# Designing a minibinder against a phage DNA packaging-like protein

The surface this binder covered was mostly helical, a mix of exposed hydrophobic side chains, small polar residues and scattered charges. It belonged to a putative phage DNA packaging-like protein from Bacillota, and the sequence used may represent just one domain. Every structure and outcome described here came from computation, with no binding measured in the lab.

Target sequence: MSEQANTTAAAEVSSEYLSDIRLRVRSSVDKLDGEIKDLILAARADLVRGGVLPARAADEDDPLVKQAISTYVKAEFGLDNDDADKYRASFRSQKIALSMASEYIEPTEEV

Starting binder, 84 residues: MSAEELLDELEELAEKLEKTGNPKYKKLVKKMREYIEYNRELVAELREQAKNPEFSDDDIELIEILKVGYRRLIDFAKRALKSQ

Folding the sequences together gives this model.
Amino acid sequence: MSEQANTTAAAEVSSEYLSDIRLRVRSSVDKLDGEIKDLILAARADLVRGGVLPARAADEDDPLVKQAISTYVKAEFGLDNDDADKYRASFRSQKIALSMASEYIEPTEEV
Amino acid sequence: MSAEELLDELEELAEKLEKTGNPKYKKLVKKMREYIEYNRELVAELREQAKNPEFSDDDIELIEILKVGYRRLIDFAKRALKSQ
Repeated sequence: MSEQANTTAAAEVSSEYLSDIRLRVRSSVDKLDGEIKDLILAARADLVRGGVLPARAADEDDPLVKQAISTYVKAEFGLDNDDADKYRASFRSQKIALSMASEYIEPTEEV
Repeated sequence: MSAEELLDELEELAEKLEKTGNPKYKKLVKKMREYIEYNRELVAELREQAKNPEFSDDDIELIEILKVGYRRLIDFAKRALKSQ
């Protein structure tokens, strides 16, 4: 019985989660859902690279993770986003906060 | 509480963690200080941009989003102090 979702979590995006984030970035064109899905996966990978456990980055019920993913997609989705820098800065802040909280990473026992 | 007040509290907690002398918090304290400095600059930039009323709702909302993270880290740091 496998409870490890590291690789699976990186590959899966539920249709409900995709729809919620599509709404958050104001896209009414579902032909671009492939791009939004790719951005969700990229945001999860970015969180993992920052130290967030893969299972936590993929937890679609976690409101802070969902907010971070939405912020990332808001920064990167679209052709003419004059506000991208502020969303990127906010995502970085949210990622760092997640990377310090014990429920998203290993306990703080390393050098 | 304002974003700035929450960041001030985080800085006090980082100092308390450092003063424990426990080497397992050395990396955490370094991360906390970098986060605090980054976020002071970010909040200041968002408040300056919010002076333009066309953007102020988004910038204010982003500050409120960031404050949720600050409160979570305050709680985490307090728990770490109790468990050291």

In the starting model, the binder's second helix laid Tyr35 across target Ser93, Ile96, Ala97 and Met100, while Tyr38 and Asn39 made hydrogen bonds nearby. Its third helix set Leu62 against target Lys86 and Tyr87, Leu66 against Ser90, and Leu73 against Met100. A script chose the substitutions, and each variant was built on and compared with the best design so far, the current lead.

1. Lys31Arg and Phe76Lys together came out ahead in the prediction. On the binder's second helix, Arg31 kept the lysine's contact with target Met100 and added hydrogen bonds to Ser99. On the third, Phe76 had only grazed the target, whereas Lys76 lay against Met100 and hydrogen-bonded to its backbone. Both long side chains could offer a nonpolar stem and a polar tip, so either may have helped. This became the current lead.

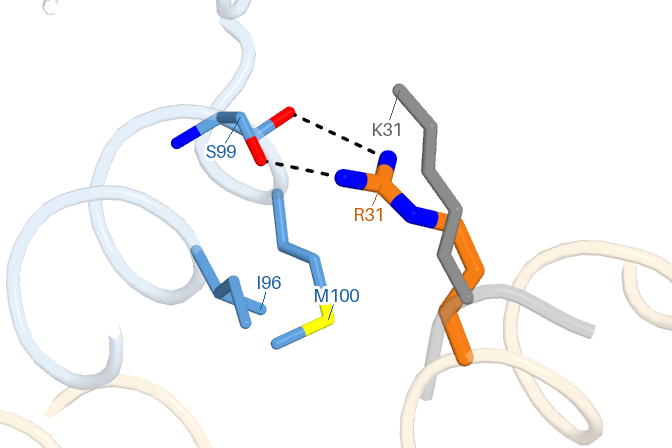
Lys31Arg beside target Ile96, Ser99 and Met100, with the old side chain in gray, the new one in orange and target residues in blue. In every panel, a dashed line is a polar contact in that particular model; the text goes by what most predictions agree on, which may be fewer bonds.

2. With Gln49Asp, Ile65Asp and Val68Asn, the modelled interaction got stronger. Asp49, on the second helix, turned a hydrogen bond with target Lys86 into a salt bridge. On the third helix, Asp65 and Asn68 replaced hydrophobic side chains, and both positions now hydrogen-bonded to target Gln67. The binder also shifted, and its Glu61 paired with target Lys74. Better polar matching plausibly contributed, though no substitution was tested alone. All three were carried forward.

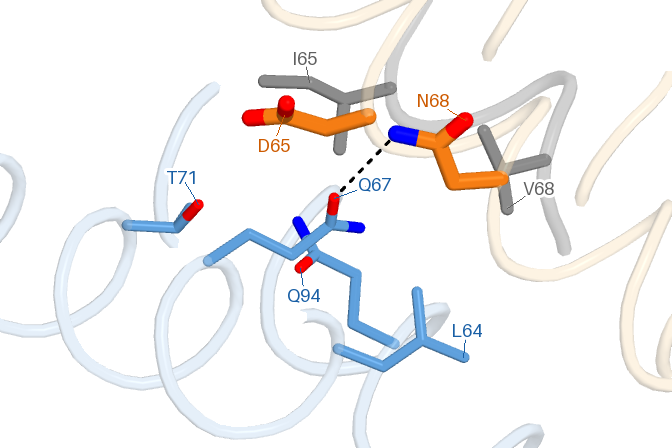
Ile65Asp and Val68Asn with target Leu64, Gln67, Thr71 and Gln94.

3. Arg31Gln, Asn39Asp and Arg72Lys made a far poorer predicted binder. Gln31 touched target Ala97 but lost the arginine's links to Ser99, Met100 and Glu103. Asp39 hydrogen-bonded to target Gln67 instead of Ser93, and Lys72 moved from target Asp62 and Leu64 to Asp61 and Pro63. The binder had slid, and the new contacts apparently could not make up for those it left behind.

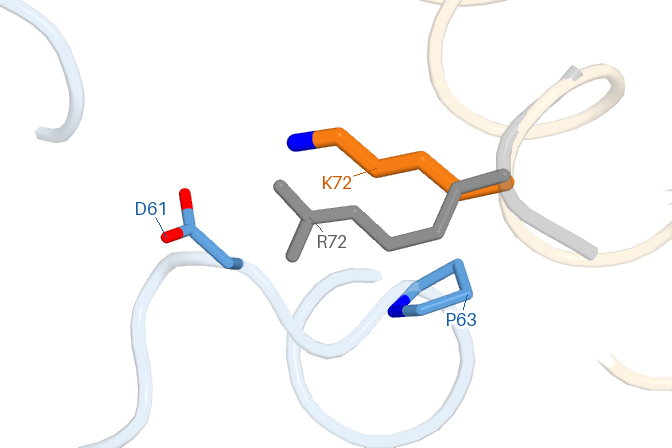
Arg72Lys near target Asp61 and Pro63, with the old binder laid onto the new pose.

4. The variant carrying Arg31Ala and Leu62His fell far behind in the prediction. It could not be placed on the target with confidence, so its contacts were unknown. Alanine was too short to reproduce the bonds of Arg31, and histidine put a polar ring where leucine had nestled against target Lys86 and Tyr87. Either change could have unsettled the interface.

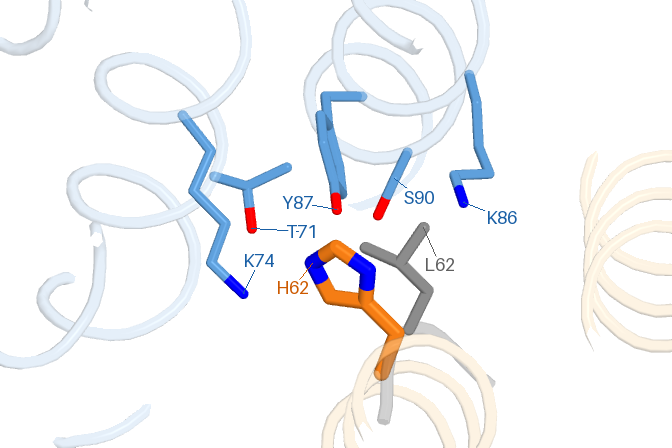
Leu62His with target Thr71, Lys74, Lys86, Tyr87 and Ser90.

5. Leu62Met with Leu66Gln, both on the third helix, underperformed in silico. Met62 retained the contacts with target Lys86 and Tyr87, while Gln66 stayed against Ser90 and added hydrogen bonds to Ser90 and Ser93. The contacts alone did not explain the decline. One possibility was that two flexible side chains, one of them polar, fitted less snugly than the leucines.

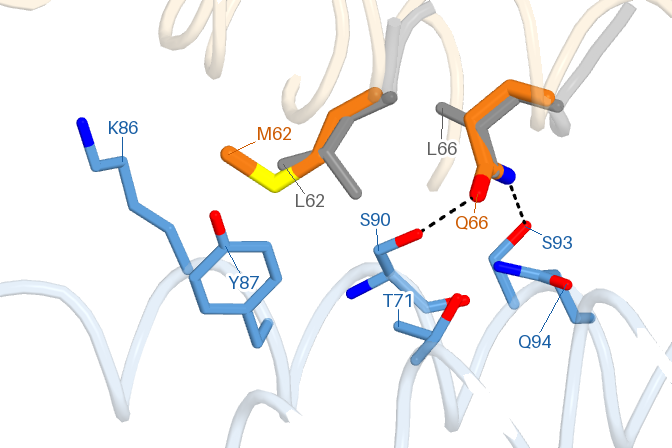
Leu62Met and Leu66Gln among target Thr71, Lys86, Tyr87, Ser90, Ser93 and Gln94.

6. Lys24Tyr and Ala77Tyr left the prediction essentially unchanged. Binder Lys24 had rested against target Glu109, while its replacement only brushed Tyr104. Tyr77, like the alanine before it, made just a glancing contact. Both positions seemed too peripheral for an aromatic ring to find much to cover, and the current lead stayed.

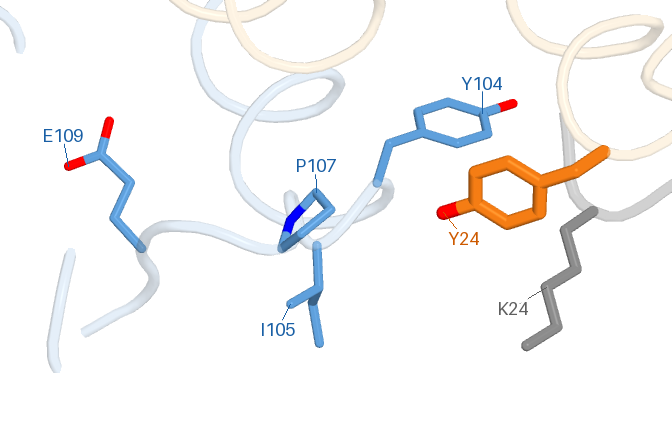
Lys24Tyr near target Tyr104, Ile105, Pro107 and Glu109.

7. The modelled interaction became much weaker with Lys24Arg and Leu66Asn. Binder Arg24 found no lasting partner, and Asn66 exchanged the leucine's packing on target Ser90 for a hydrogen bond. Elsewhere, binder Leu28 lost target Met100 and Leu73 lost Ala97. Since position 24 had just tolerated tyrosine, suspicion fell on position 66, where an amide had again accompanied a decline. A hydrogen bond there may not have repaid the cost of taking a polar group out of water.

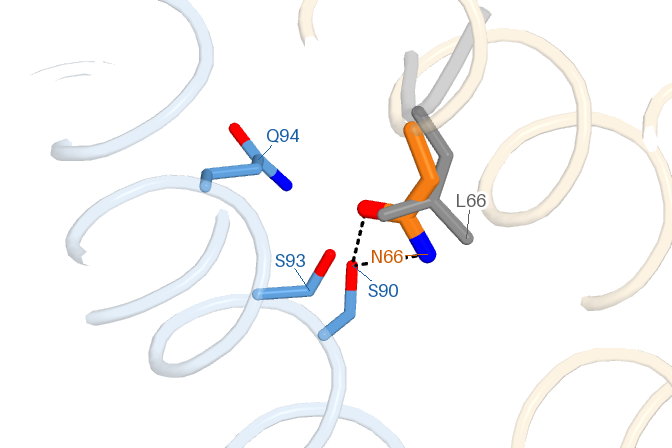
Leu66Asn with target Ser90, Ser93 and Gln94.

8. Arg31Asn and Leu42Ile gave a poorer predicted binder. Asn31 still touched target Met100 but lacked the hydrogen bond to Ser99 and the salt bridge to Glu103. Ile42, further along the second helix, met target Ala89 as leucine had. Losing the arginine's reach and charge was the more visible explanation, although isoleucine's branching near the backbone could also have disturbed the helix.

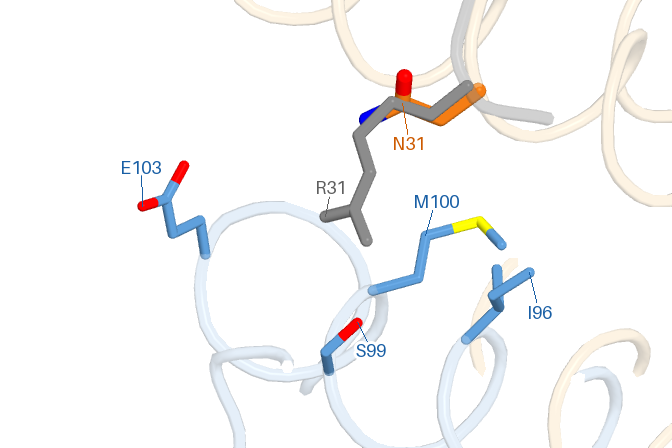
Arg31Asn beside target Ile96, Ser99, Met100 and Glu103.

9. Tyr38Glu, Asp65Ile and Arg72Glu performed about as well as the current lead in silico. Glu38 traded the tyrosine's packing and its hydrogen bond to the backbone of target Ala89 for a salt bridge with Arg92. Ile65 returned to its original contacts with target Gln67 and Gln94. Glu72 paired with target Arg56 in place of Asp62 and still touched Leu64. Position 72 could thus find a partner with either charge, but nothing here was kept.

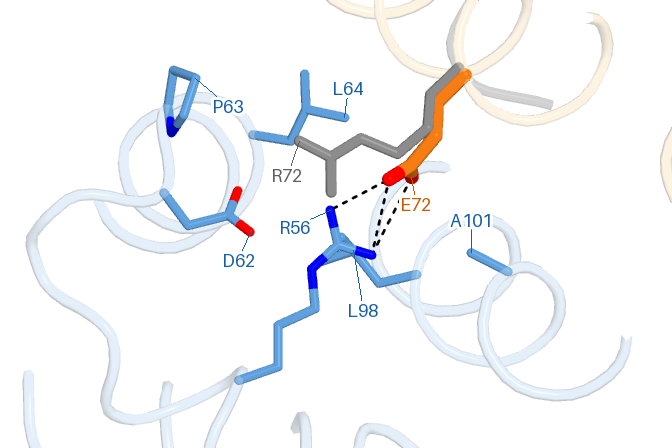
Arg72Glu with target Arg56, Asp62, Pro63, Leu64, Leu98 and Ala101.

10. Pro23Arg and Arg72Trp came out level in the prediction. Neither residue at binder position 23 held a contact with the target. Trp72 gave up the salt bridge to target Asp62 and spread across Leu64, Leu98 and Ala101. This showed a hydrophobic patch within reach of the third helix, though covering it may only have offset the lost charge pair.

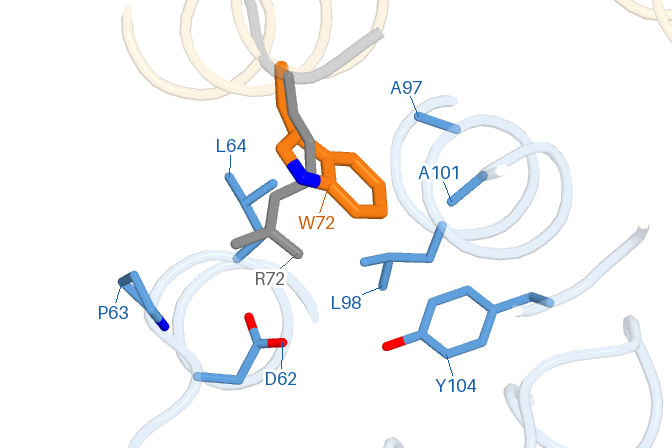
Arg72Trp with target Asp62, Pro63, Leu64, Ala97, Leu98, Ala101 and Tyr104.

11. Leu73Tyr plus Lys76Leu underperformed by a wide margin in silico. Tyr73 kept target Ala97 and Met100 but lost Ala101, while Leu76 kept Ile105 but lost Tyr104. The binder's Tyr35 also came away from target Met100. The bulkier ring at 73 may have crowded the place where both binder helices met the target, though the change at 76 could have shared the blame.

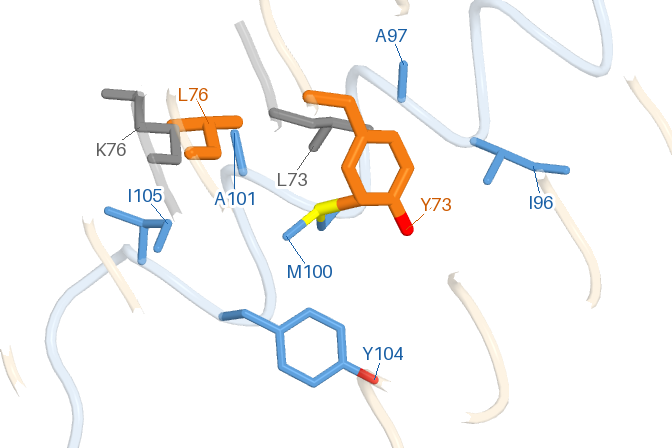
Leu73Tyr and Lys76Leu with target Ile96, Ala97, Met100, Ala101, Tyr104 and Ile105.

12. Gly69Met and Arg72Met outperformed the current lead in silico. Glycine, with no side chain, had scarcely reached target Leu64, whereas Met69 lay against Leu64, Gln94, Ala97 and Leu98. One helical turn away, Met72 dropped the salt bridge with target Asp62 and covered Leu64, Ala97, Leu98 and Ala101. Binder Tyr35 also gained hydrogen bonds to target Ser93. The two flexible, nonpolar side chains appeared to fill the hydrophobic patch together, and replacing glycine may have steadied the helix. This variant became the current lead.

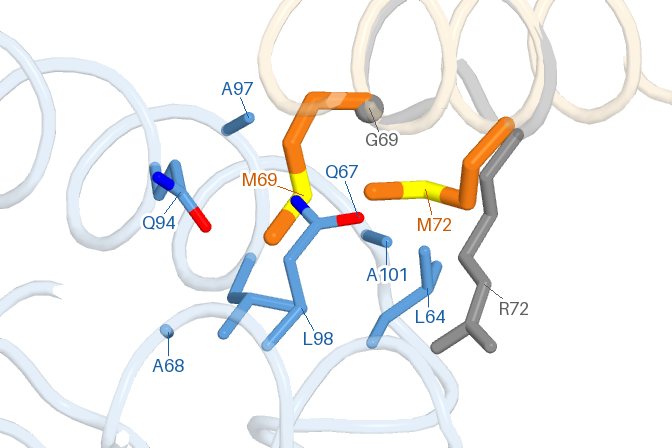
Gly69Met and Arg72Met with target Leu64, Gln67, Ala68, Gln94, Ala97, Leu98 and Ala101.

13. Asp58Lys, Met69Gln and Leu73Tyr produced a much poorer predicted binder. No reliable binding arrangement emerged, so any explanation rested on the lead's structure. There, Gln69 would have brought a polar amide into the hydrophobic patch, and Tyr73 extra bulk beside target Ala97 and Met100. Lys58 would have put a positive charge near target Arg26 and Lys86. Any of these could have hurt.

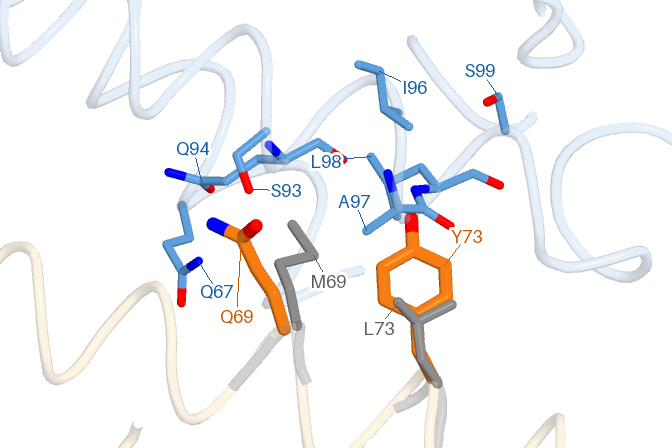
Met69Gln and Leu73Tyr with target Gln67, Ser93, Gln94, Ile96, Ala97, Leu98 and Ser99, the variant laid onto the earlier design's pose.

14. Tyr38Ile, Glu61Asp and Arg79Lys made no appreciable difference to the modelled interaction. Ile38 lost the tyrosine's contacts with target Ala89, Arg92 and Ser93, and Lys79 did not maintain the arginine's salt bridge to Glu103. Binder Asp61 switched partners from target Lys74 to Arg26. The lost contacts were probably dispensable, in keeping with the earlier tolerance of glutamate at 38.

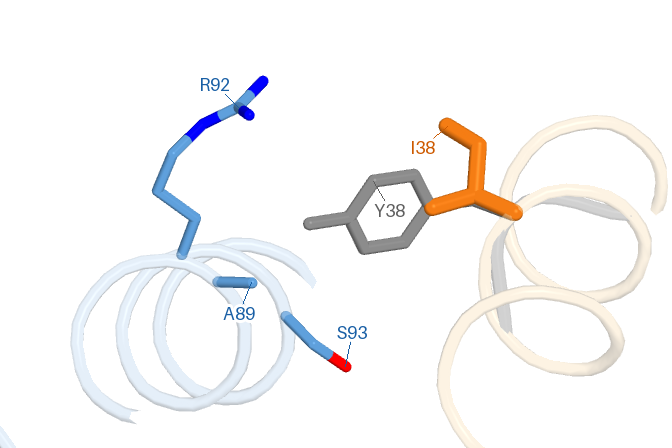
Tyr38Ile near target Ala89, Arg92 and Ser93.

15. Met32Leu, Leu46Glu and Asp58Phe finished roughly even with the current lead in the prediction. Leu32 made firmer contact with target Met100, and Phe58 settled against Arg26 and Tyr87, which the aspartate had only skimmed. Glu46 largely lost the leucine's contact with target Lys86, forming no salt bridge despite its charge. These gains and losses may have cancelled, or each may have mattered little.

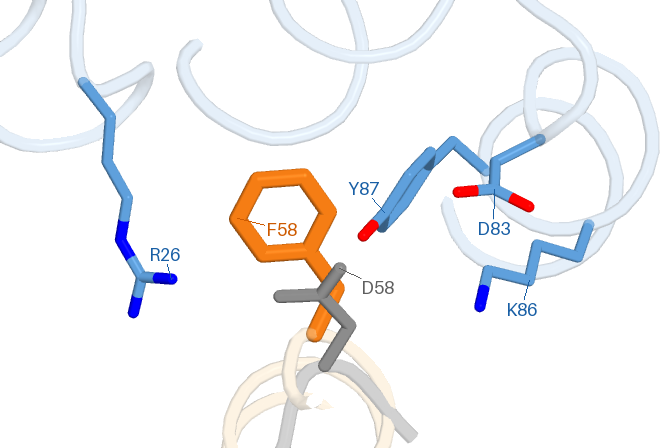
Asp58Phe with target Arg26, Asp83, Lys86 and Tyr87.

16. With Met69Ala and Leu73Glu, the modelled interaction weakened sharply. The binder adopted a different pose, with Ala69 against target Arg24, and Glu73 touching target Pro63 and pairing with Lys66. Both positions had left the hydrophobic surface around target Ala97. Shrinking one side chain and charging the other probably removed much of what had held the third helix there.

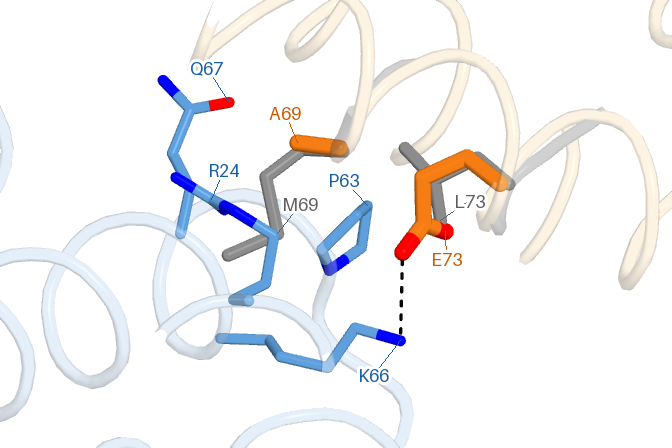
Met69Ala and Leu73Glu near target Arg24, Pro63, Lys66 and Gln67, with the old binder laid onto the new pose.

17. Tyr35Phe and Lys76Gln neither gained nor lost ground in silico. Phe35 could not make the tyrosine's hydrogen bonds to target Ser93, but its ring still covered Ser93, Ile96, Ala97 and Met100. Gln76 stayed against target Ala101 and swapped a salt bridge to Glu103 for a hydrogen bond to Ser102. Neither the hydroxyl at 35 nor the charge at 76 appeared essential.

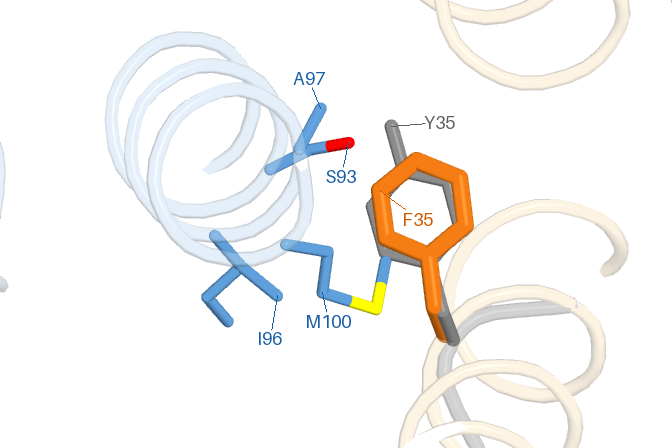
Tyr35Phe with target Ser93, Ile96, Ala97 and Met100.

The best design overall was variant 12, which carried Lys31Arg, Gln49Asp, Ile65Asp, Val68Asn, Gly69Met, Arg72Met and Phe76Lys. It came out far ahead of the starting binder in the prediction, with a confidently modelled interface.

Final binder: MSAEELLDELEELAEKLEKTGNPKYKKLVKRMREYIEYNRELVAELREDAKNPEFSDDDIELIEDLKNMYRMLIDKAKRALKSQ

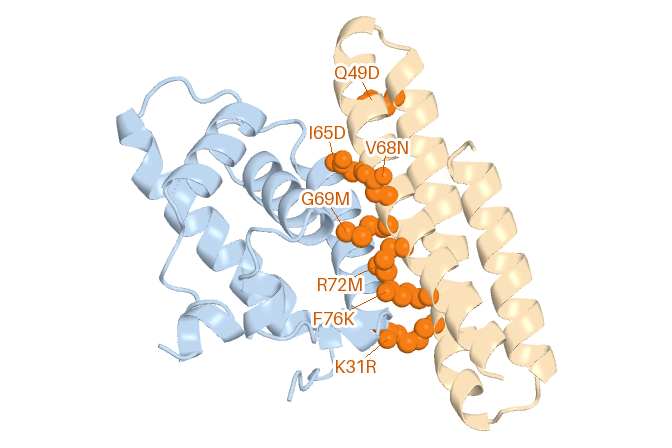
The whole final complex, with the target in pale blue, the binder in pale orange and side chains that differ from the start as orange spheres.

Because substitutions were always made in groups, the lessons for single positions remained inferences. The predictions favored a binder that covered the target's hydrophobic surface at Leu64, Ala97, Leu98, Met100 and Ala101. That meant flexible nonpolar side chains such as methionine at binder positions 69 and 72, leucine at 73, and an aromatic ring at 35. Further along the interface, they favored keeping binder Leu62 against target Lys86 and Tyr87, along with Leu66.

Around that core, the predictions favored a long, positive arginine at binder position 31, reaching target Ser99 and Met100. Binder Asp49 facing target Lys86 and Asn68 facing Gln67 arrived in the same improved variant, while positions 38, 58, 65, 76 and 79 allowed some variety. The changes to avoid were those that recurred in poorer predicted binders or accompanied a lost pose: shorter neutral residues at 31, histidine at 62, amides at 66, alanine or glutamine in place of Met69, and tyrosine or glutamate at 73.